# Designing a minibinder for a sugar transporter subunit

The target is PTS sugar transporter subunit IIB from Lactobacillus.

Target sequence: MKIVAVCGMGMGSSLIAKMNIDSILNEKGIEGTVENCDVGSVSGHPADWYVATQEIANNMPEEFKKRTIILHDFVNKDEMEKELSKYLF

Starting minibinder: SKKAIIDAFYEEKDFQKYLRMLKRRFSDDTLETVLDDAYDAGEDALAEVDEDEPDQKRLIAFATGFLLTADAYIQQ

Predicted structure:
């Protein structure tokens, strides 16, 4: 399973998301690869799932939105885990 | 140890990639300021996590403080 965390400019927030998602998958015993990219590069990062805040998801190409999990932020790991559980475990 | 956590963050391939992006974005003088401020923010965040917590949680705390601070400079 491959997950890509998508952010706007800077890429620090998507790296934080990658680290948190890596931690969540590890705690759940789920095998997967997590990467991060900016919204402009998403076409070069094919994945099973994408993760983004609502604002960033709105800027993604339509073909990727169907497989995008919306998170309110990338810092609250407990909230991220709750939201991810709806789709992944 | 705190030193080991911070060293581990700086050695991460994902951080090295982020650092290369910062180096392209900023002059040497500005980069020094950004990294100093980010380091201080990472240290502050790490200090709020119990030393008994798993190393991964402590690493993420440092990284979060660091990266949010460094990103604020990028978005200016």
């Amino acid at each position: 399973m491959k997950i890509v965390a998508v952010c706007g400019m800077g890429m620090g927030s998507s790296l934080i998301a990658k680290m948190n998602i890596d931690s969540i998958l590890n705690e759940k015993g789920i095998e997967g690869t997590v990467e991060n990219c900016d919204v402009g590069s998403v076409s070069g990062h094919p994945a099973d799932w994408y993760v983004a805040t609502q604002e960033i998801a709105n800027n993604m190409p339509e073909e990727f939105k169907k497989r995008t999990i919306i998170l309110h932020d990338f810092v609250n790991k407990d909230e991220m885990e709750k939201e991810l559980s709806k789709y992944l475990f | 140890s705190k030193k080991a956590i911070i060293d581990a963050f700086y050695e991460e391939k994902d951080f090295q990639k982020y650092l290369r992006m910062l180096k392209r974005r900023f002059s040497d003088d500005t980069l020094e300021t950004v990294l100093d401020d980010a380091y201080d923010a990472g240290e502050d965040a790490l200090a709020e996590v119990d030393e008994d917590e798993p190393d991964q949680k402590r690493l993420i705390a440092f990284a979060t403080g660091f990266l949010l601070t460094a990103d604020a400079y990028i978005q200016q």

Every structure and binding effect described here is predicted by computation, not measured.

## 1. Y18N

Binder Y18, on helix 2, rests against target G12. What happens when it becomes asparagine?

Result: The variant ranks far lower than the starting design, which remains the current lead. N18 hydrogen-bonds to the backbone of target M11, but contacts with target K18, N20 and S23 thin out. The aromatic ring may help seat the whole binder.

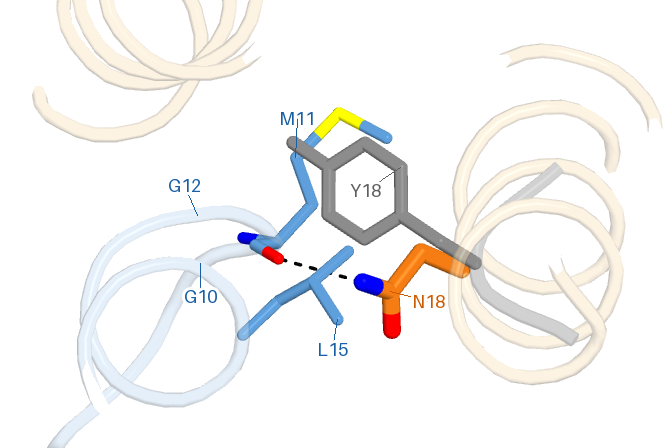
Y18N near target G10, M11, G12 and L15, with the old side chain gray, the new one orange and target residues blue. Only one of the repeated predictions is pictured each time, with dashes for its possible hydrogen bonds; the text goes by what most predictions agree on, which may be fewer bonds.

## 2. M21Q

Binder M21, also on helix 2, only grazes target G10. How does polar glutamine fare here?

Result: The ranking is essentially unchanged, and the mutation is not kept. Q21 brushes target G10 and M11, probably too lightly for polarity to matter.

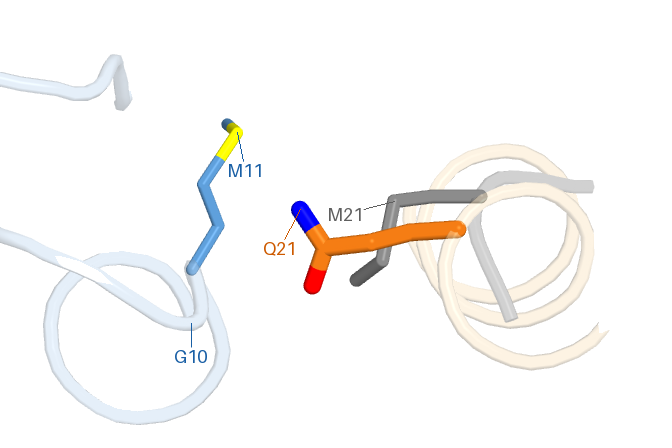
M21Q beside target G10 and M11.

## 3. L67R

On helix 4, binder L67 nestles against target G12, L15 and I16. What does arginine do in its place?

Result: It is expected to hurt greatly, and the binder can no longer be placed reliably. A long, charged side chain likely fits poorly into this nonpolar patch.

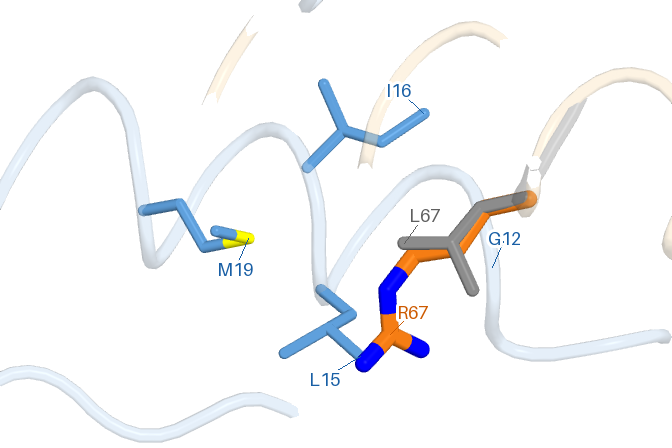
L67R overlaid on the earlier pose, with target G12, L15, I16 and M19.

## 4. Y18Q/Q56S

Binder Y18 touches target G12, while Q56 on helix 4 hydrogen-bonds to target S23. What if they become glutamine and serine?

Result: The pair comes out far behind in the prediction, with no dependable binding geometry. Losing the ring may matter again, but the two effects cannot be separated.

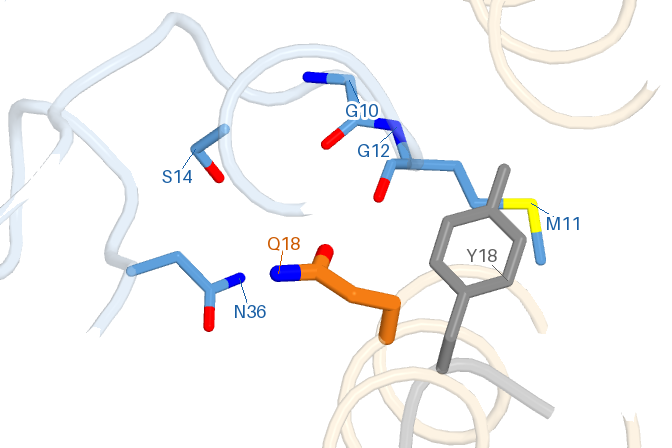
Y18Q with target G10, M11, G12, S14 and N36.

## 5. D14W/T64F

Binder D14 on helix 2 touches target L15 and forms a salt bridge with target K18. Binder T64 on helix 4 meets target V75. How do two aromatic replacements compare?

Result: They rank much lower, and the binder's placement is uncertain. Removing the charge, crowding the interface or both could be responsible.

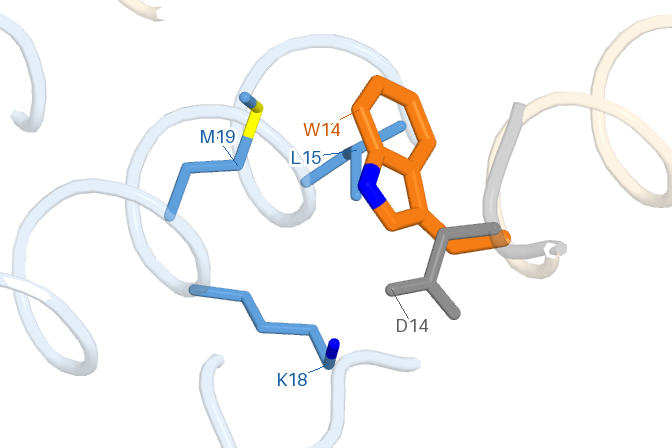
D14W overlaid on the earlier pose, with target L15, K18 and M19.

## 6. Q56H/L68F

Along helix 4, binder Q56 bonds to target S23 and binder L68 leans on target I16. What do histidine and phenylalanine bring?

Result: The prediction is about level, so the current lead stays. H56 hydrogen-bonds to target N20 and touches S23 and K77, while F68 meets target S13 and I16. Losses elsewhere, including binder D71's bond to target S13, may offset these gains.

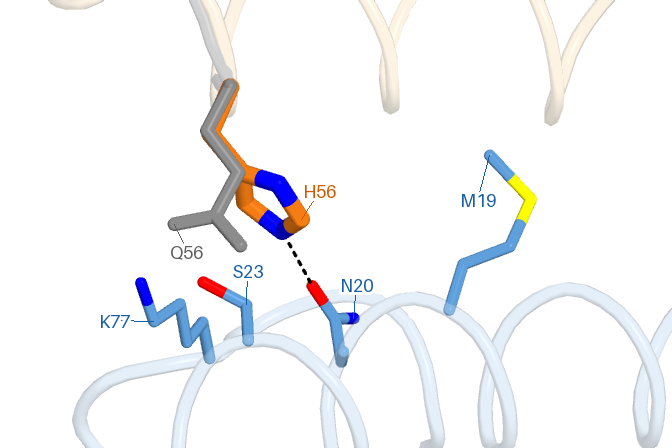
Q56H with target M19, N20, S23 and K77, the old binder overlaid on the new pose.

## 7. L67A

Binder L67 covers target G12, L15 and I16. What follows from trimming it to alanine?

Result: The variant ranks lower. A67 still reaches target G12 and I16 but not L15, suggesting that this position needs reach as well as nonpolar character.

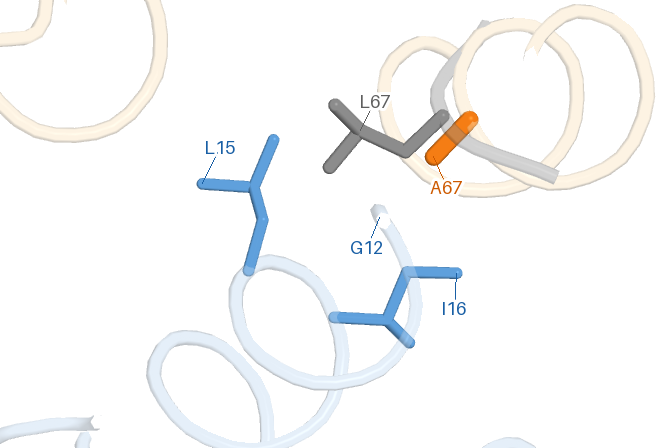
L67A with target G12, L15 and I16.

## 8. L68F/D71H

Binder L68 contacts target I16. A helical turn away, binder D71 touches target G10 and hydrogen-bonds to the backbone of G12 and S13. What if they become phenylalanine and histidine?

Result: Together they are expected to hurt badly, and no reliable pose emerges. Because L68F is tolerated alongside Q56H, suspicion falls on D71H, though it is not tested alone.

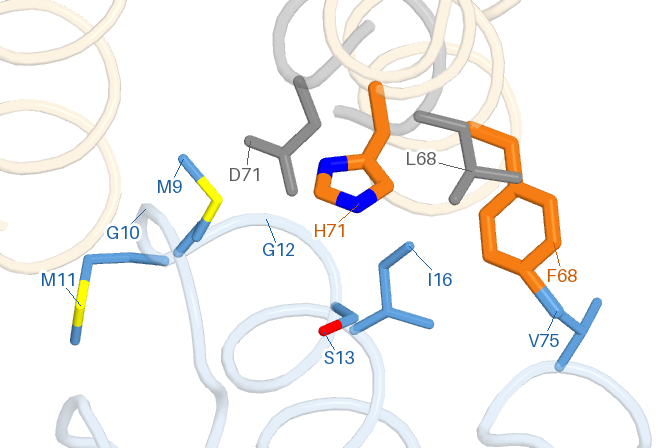
L68F/D71H with target M9 through S13, I16 and V75.

## 9. L59Q/D71T

Binder L59 on helix 4 lies against target M19, and binder D71 bonds to target G12 and S13. Where do glutamine and threonine leave the design?

Result: It falls far behind in the prediction. Q59 still meets target M19, but T71 only skims G12, without the backbone bonds. A bond to target S23 and contact with V75 also disappear. Threonine may be too short, although L59Q could contribute.

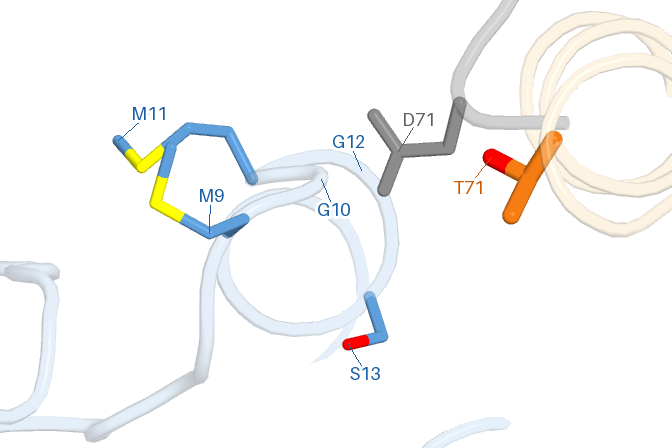
D71T with target M9 through S13.

## 10. M21H/T64Y

Binder M21 grazes target G10, and binder T64 sits against target V75. How does the site respond to histidine and tyrosine?

Result: The variant ranks far lower and has no trustworthy placement. Both variants with an aromatic residue at binder position 64 fare this way, hinting at limited room, but each carries a second mutation.

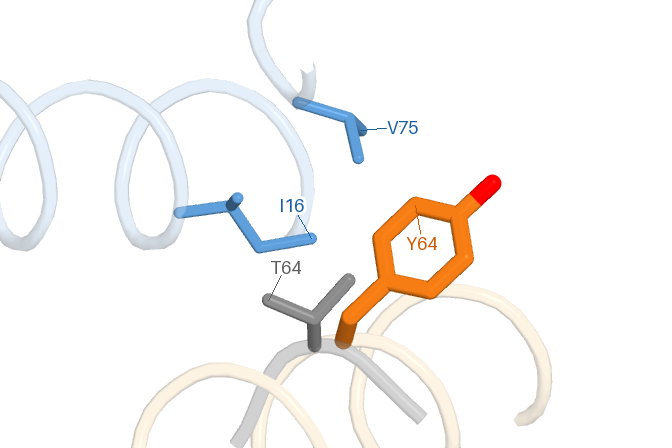
T64Y with target I16 and V75.

## 11. D71E

Binder D71 accepts hydrogen bonds from the backbone of target G12 and S13. Does lengthening it by one carbon matter?

Result: The predicted effect is about neutral, and aspartate stays. E71 touches target G10 and G12 and keeps the bond to G12 only. The carboxylate seems to matter more than its exact reach.

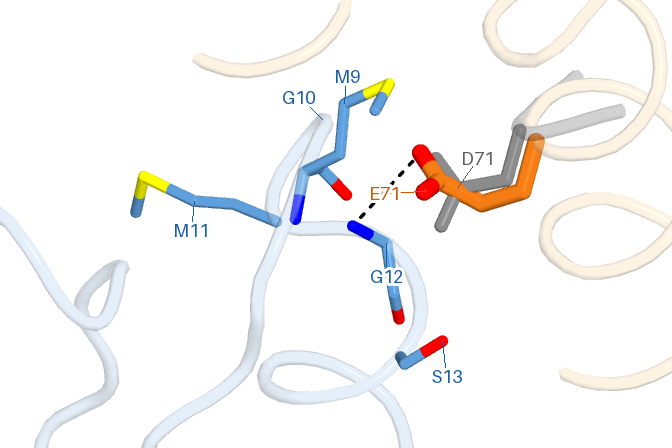
D71E with target M9 through S13.

## 12. M21L/D71T

Binder M21 brushes target G10, near binder D71's bonds to target G12 and S13. What comes of pairing leucine at 21 with threonine at 71?

Result: This variant comes out behind in the prediction. L21 settles against target M11, while T71 makes only glancing contact with G12 and S13. The added packing plausibly cannot repay the lost hydrogen bonds.

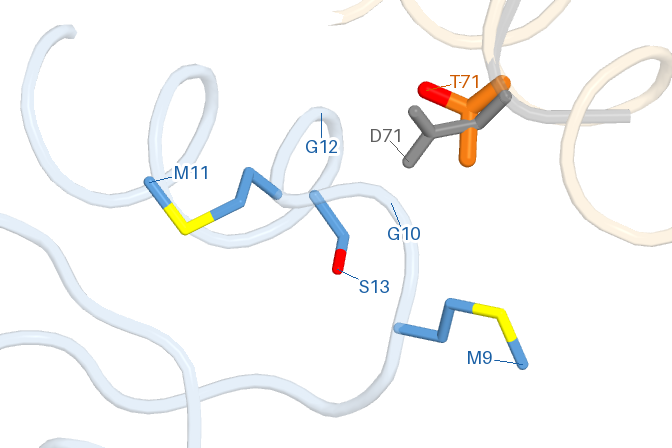
D71T beside target M9 through S13.

## 13. Q75N

Binder Q75, at the end of helix 4, lightly touches target M9. What does the shorter asparagine change?

Result: It ranks higher, and this variant becomes the current lead. N75 itself only grazes target M11. Elsewhere, binder T64, L68 and I74 gain contacts with target I16, V75 and M11, respectively, while binder D14 loses packing against target K18 and binder Q56 loses its bond to target S23. The benefit may come from helix 4 settling differently.

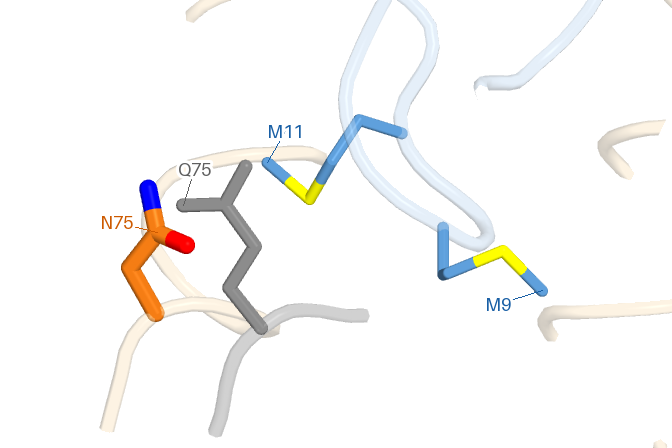
Q75N with target M9 and M11.

## 14. L67G/I74L

In the current lead, binder L67 contacts target L15 and I16, and binder I74 contacts target M11. How do glycine and leucine perform there?

Result: The pair is expected to hurt severely, leaving the binding geometry unresolved. Glycine removes the side chain and tends to destabilize helices, which would fit the L67A outcome, but I74L may share responsibility.

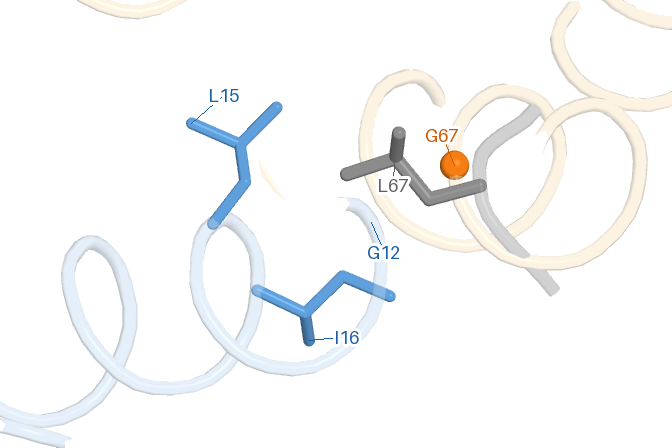
L67G with target G12, L15 and I16.

## 15. K57D

Binder K57 on helix 4 has no consistent contact with the target. What does reversing its charge do?

Result: The ranking hardly moves, and lysine is retained. D57 forms a salt bridge with target K77 but also approaches target E27, so attraction and repulsion may cancel.

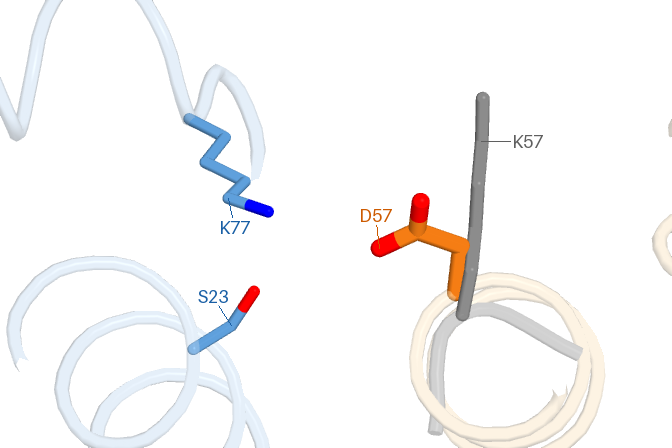
K57D with target S23 and K77.

## 16. Y10L/K17R

Neither binder Y10 on helix 1 nor binder K17 on helix 2 steadily touches the target. What happens with leucine and arginine?

Result: The pair is expected to help, and joins Q75N in the current lead. Neither new residue makes a lasting target contact, so the contacts do not explain the gain, and neither mutation can be credited alone.

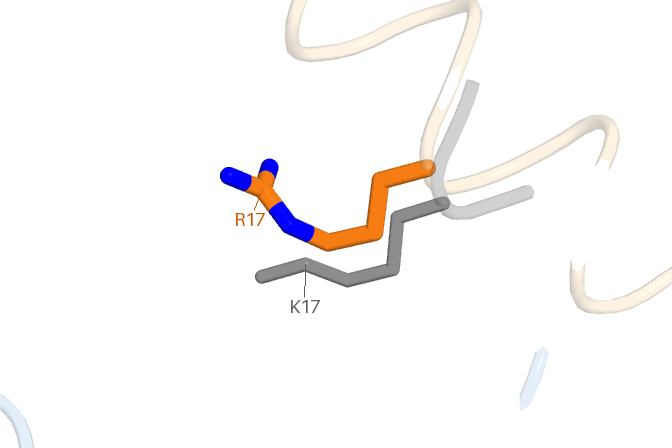
K17R, with no target residue near enough to draw.

## 17. F15L/R25E

On helix 2, binder F15 skims target L15, and binder R25 hydrogen-bonds to the backbone of target M9. What if they become leucine and glutamate?

Result: The variant ranks far lower, so the current lead stands. Binder L15 keeps the light contact, while E25 makes no steady one. Glutamate cannot donate a hydrogen bond as arginine does, which may explain the drop, though F15L could also disturb the binder's own packing.

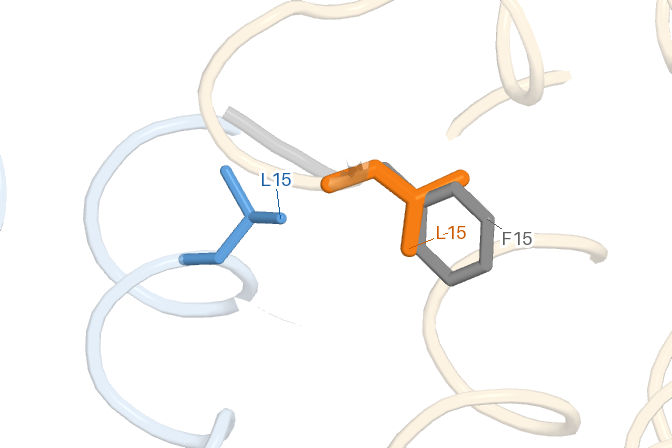
F15L beside target L15.

## The final design and its lessons

The best design carries Y10L/K17R/Q75N. It ranks far higher than the start, and its interface is predicted with confidence.

Final sequence: SKKAIIDAFLEEKDFQRYLRMLKRRFSDDTLETVLDDAYDAGEDALAEVDEDEPDQKRLIAFATGFLLTADAYINQ

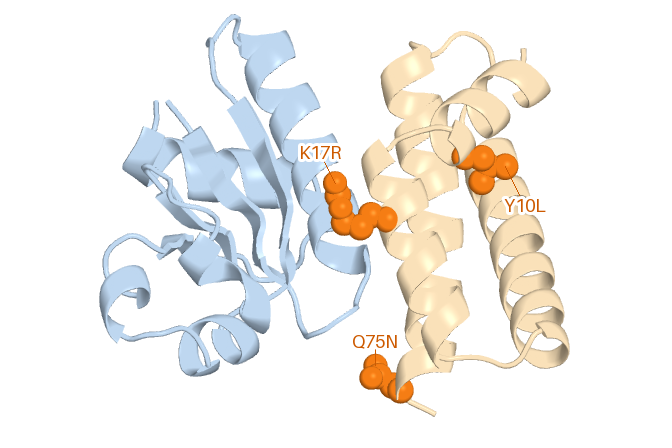
The final complex, with the target pale blue, the binder pale orange and side chains that differ from the start as orange spheres.

The predictions favor a largely nonpolar face on binder helix 4. L59, I60 and A63, joined by F9 from helix 1, gather around target M19. Binder T64, L67 and L68 cover the patch formed by target L15, I16 and V75, and binder I74 meets target M11. The clearest evidence is at binder position 67, where leucine outranks both alanine and arginine.

Around target M9 through S13, the predictions favor a carboxylate at binder position 71 to accept backbone hydrogen bonds, and tyrosine over asparagine at 18. Binder R25's backbone bond and binder D14's salt bridge with target K18 also look worth keeping, though that evidence comes from paired mutations. Asparagine is preferred to glutamine at binder position 75, and binder L10 and R17 are favored as a pair.

The predictions argue against shrinking or charging binder position 67 and, less directly, against aromatic bulk at 64 or losing the acid at 71. They also discourage judging a mutation by a new polar contact alone: those made by binder N18, H56 and D57 all come without a predicted gain.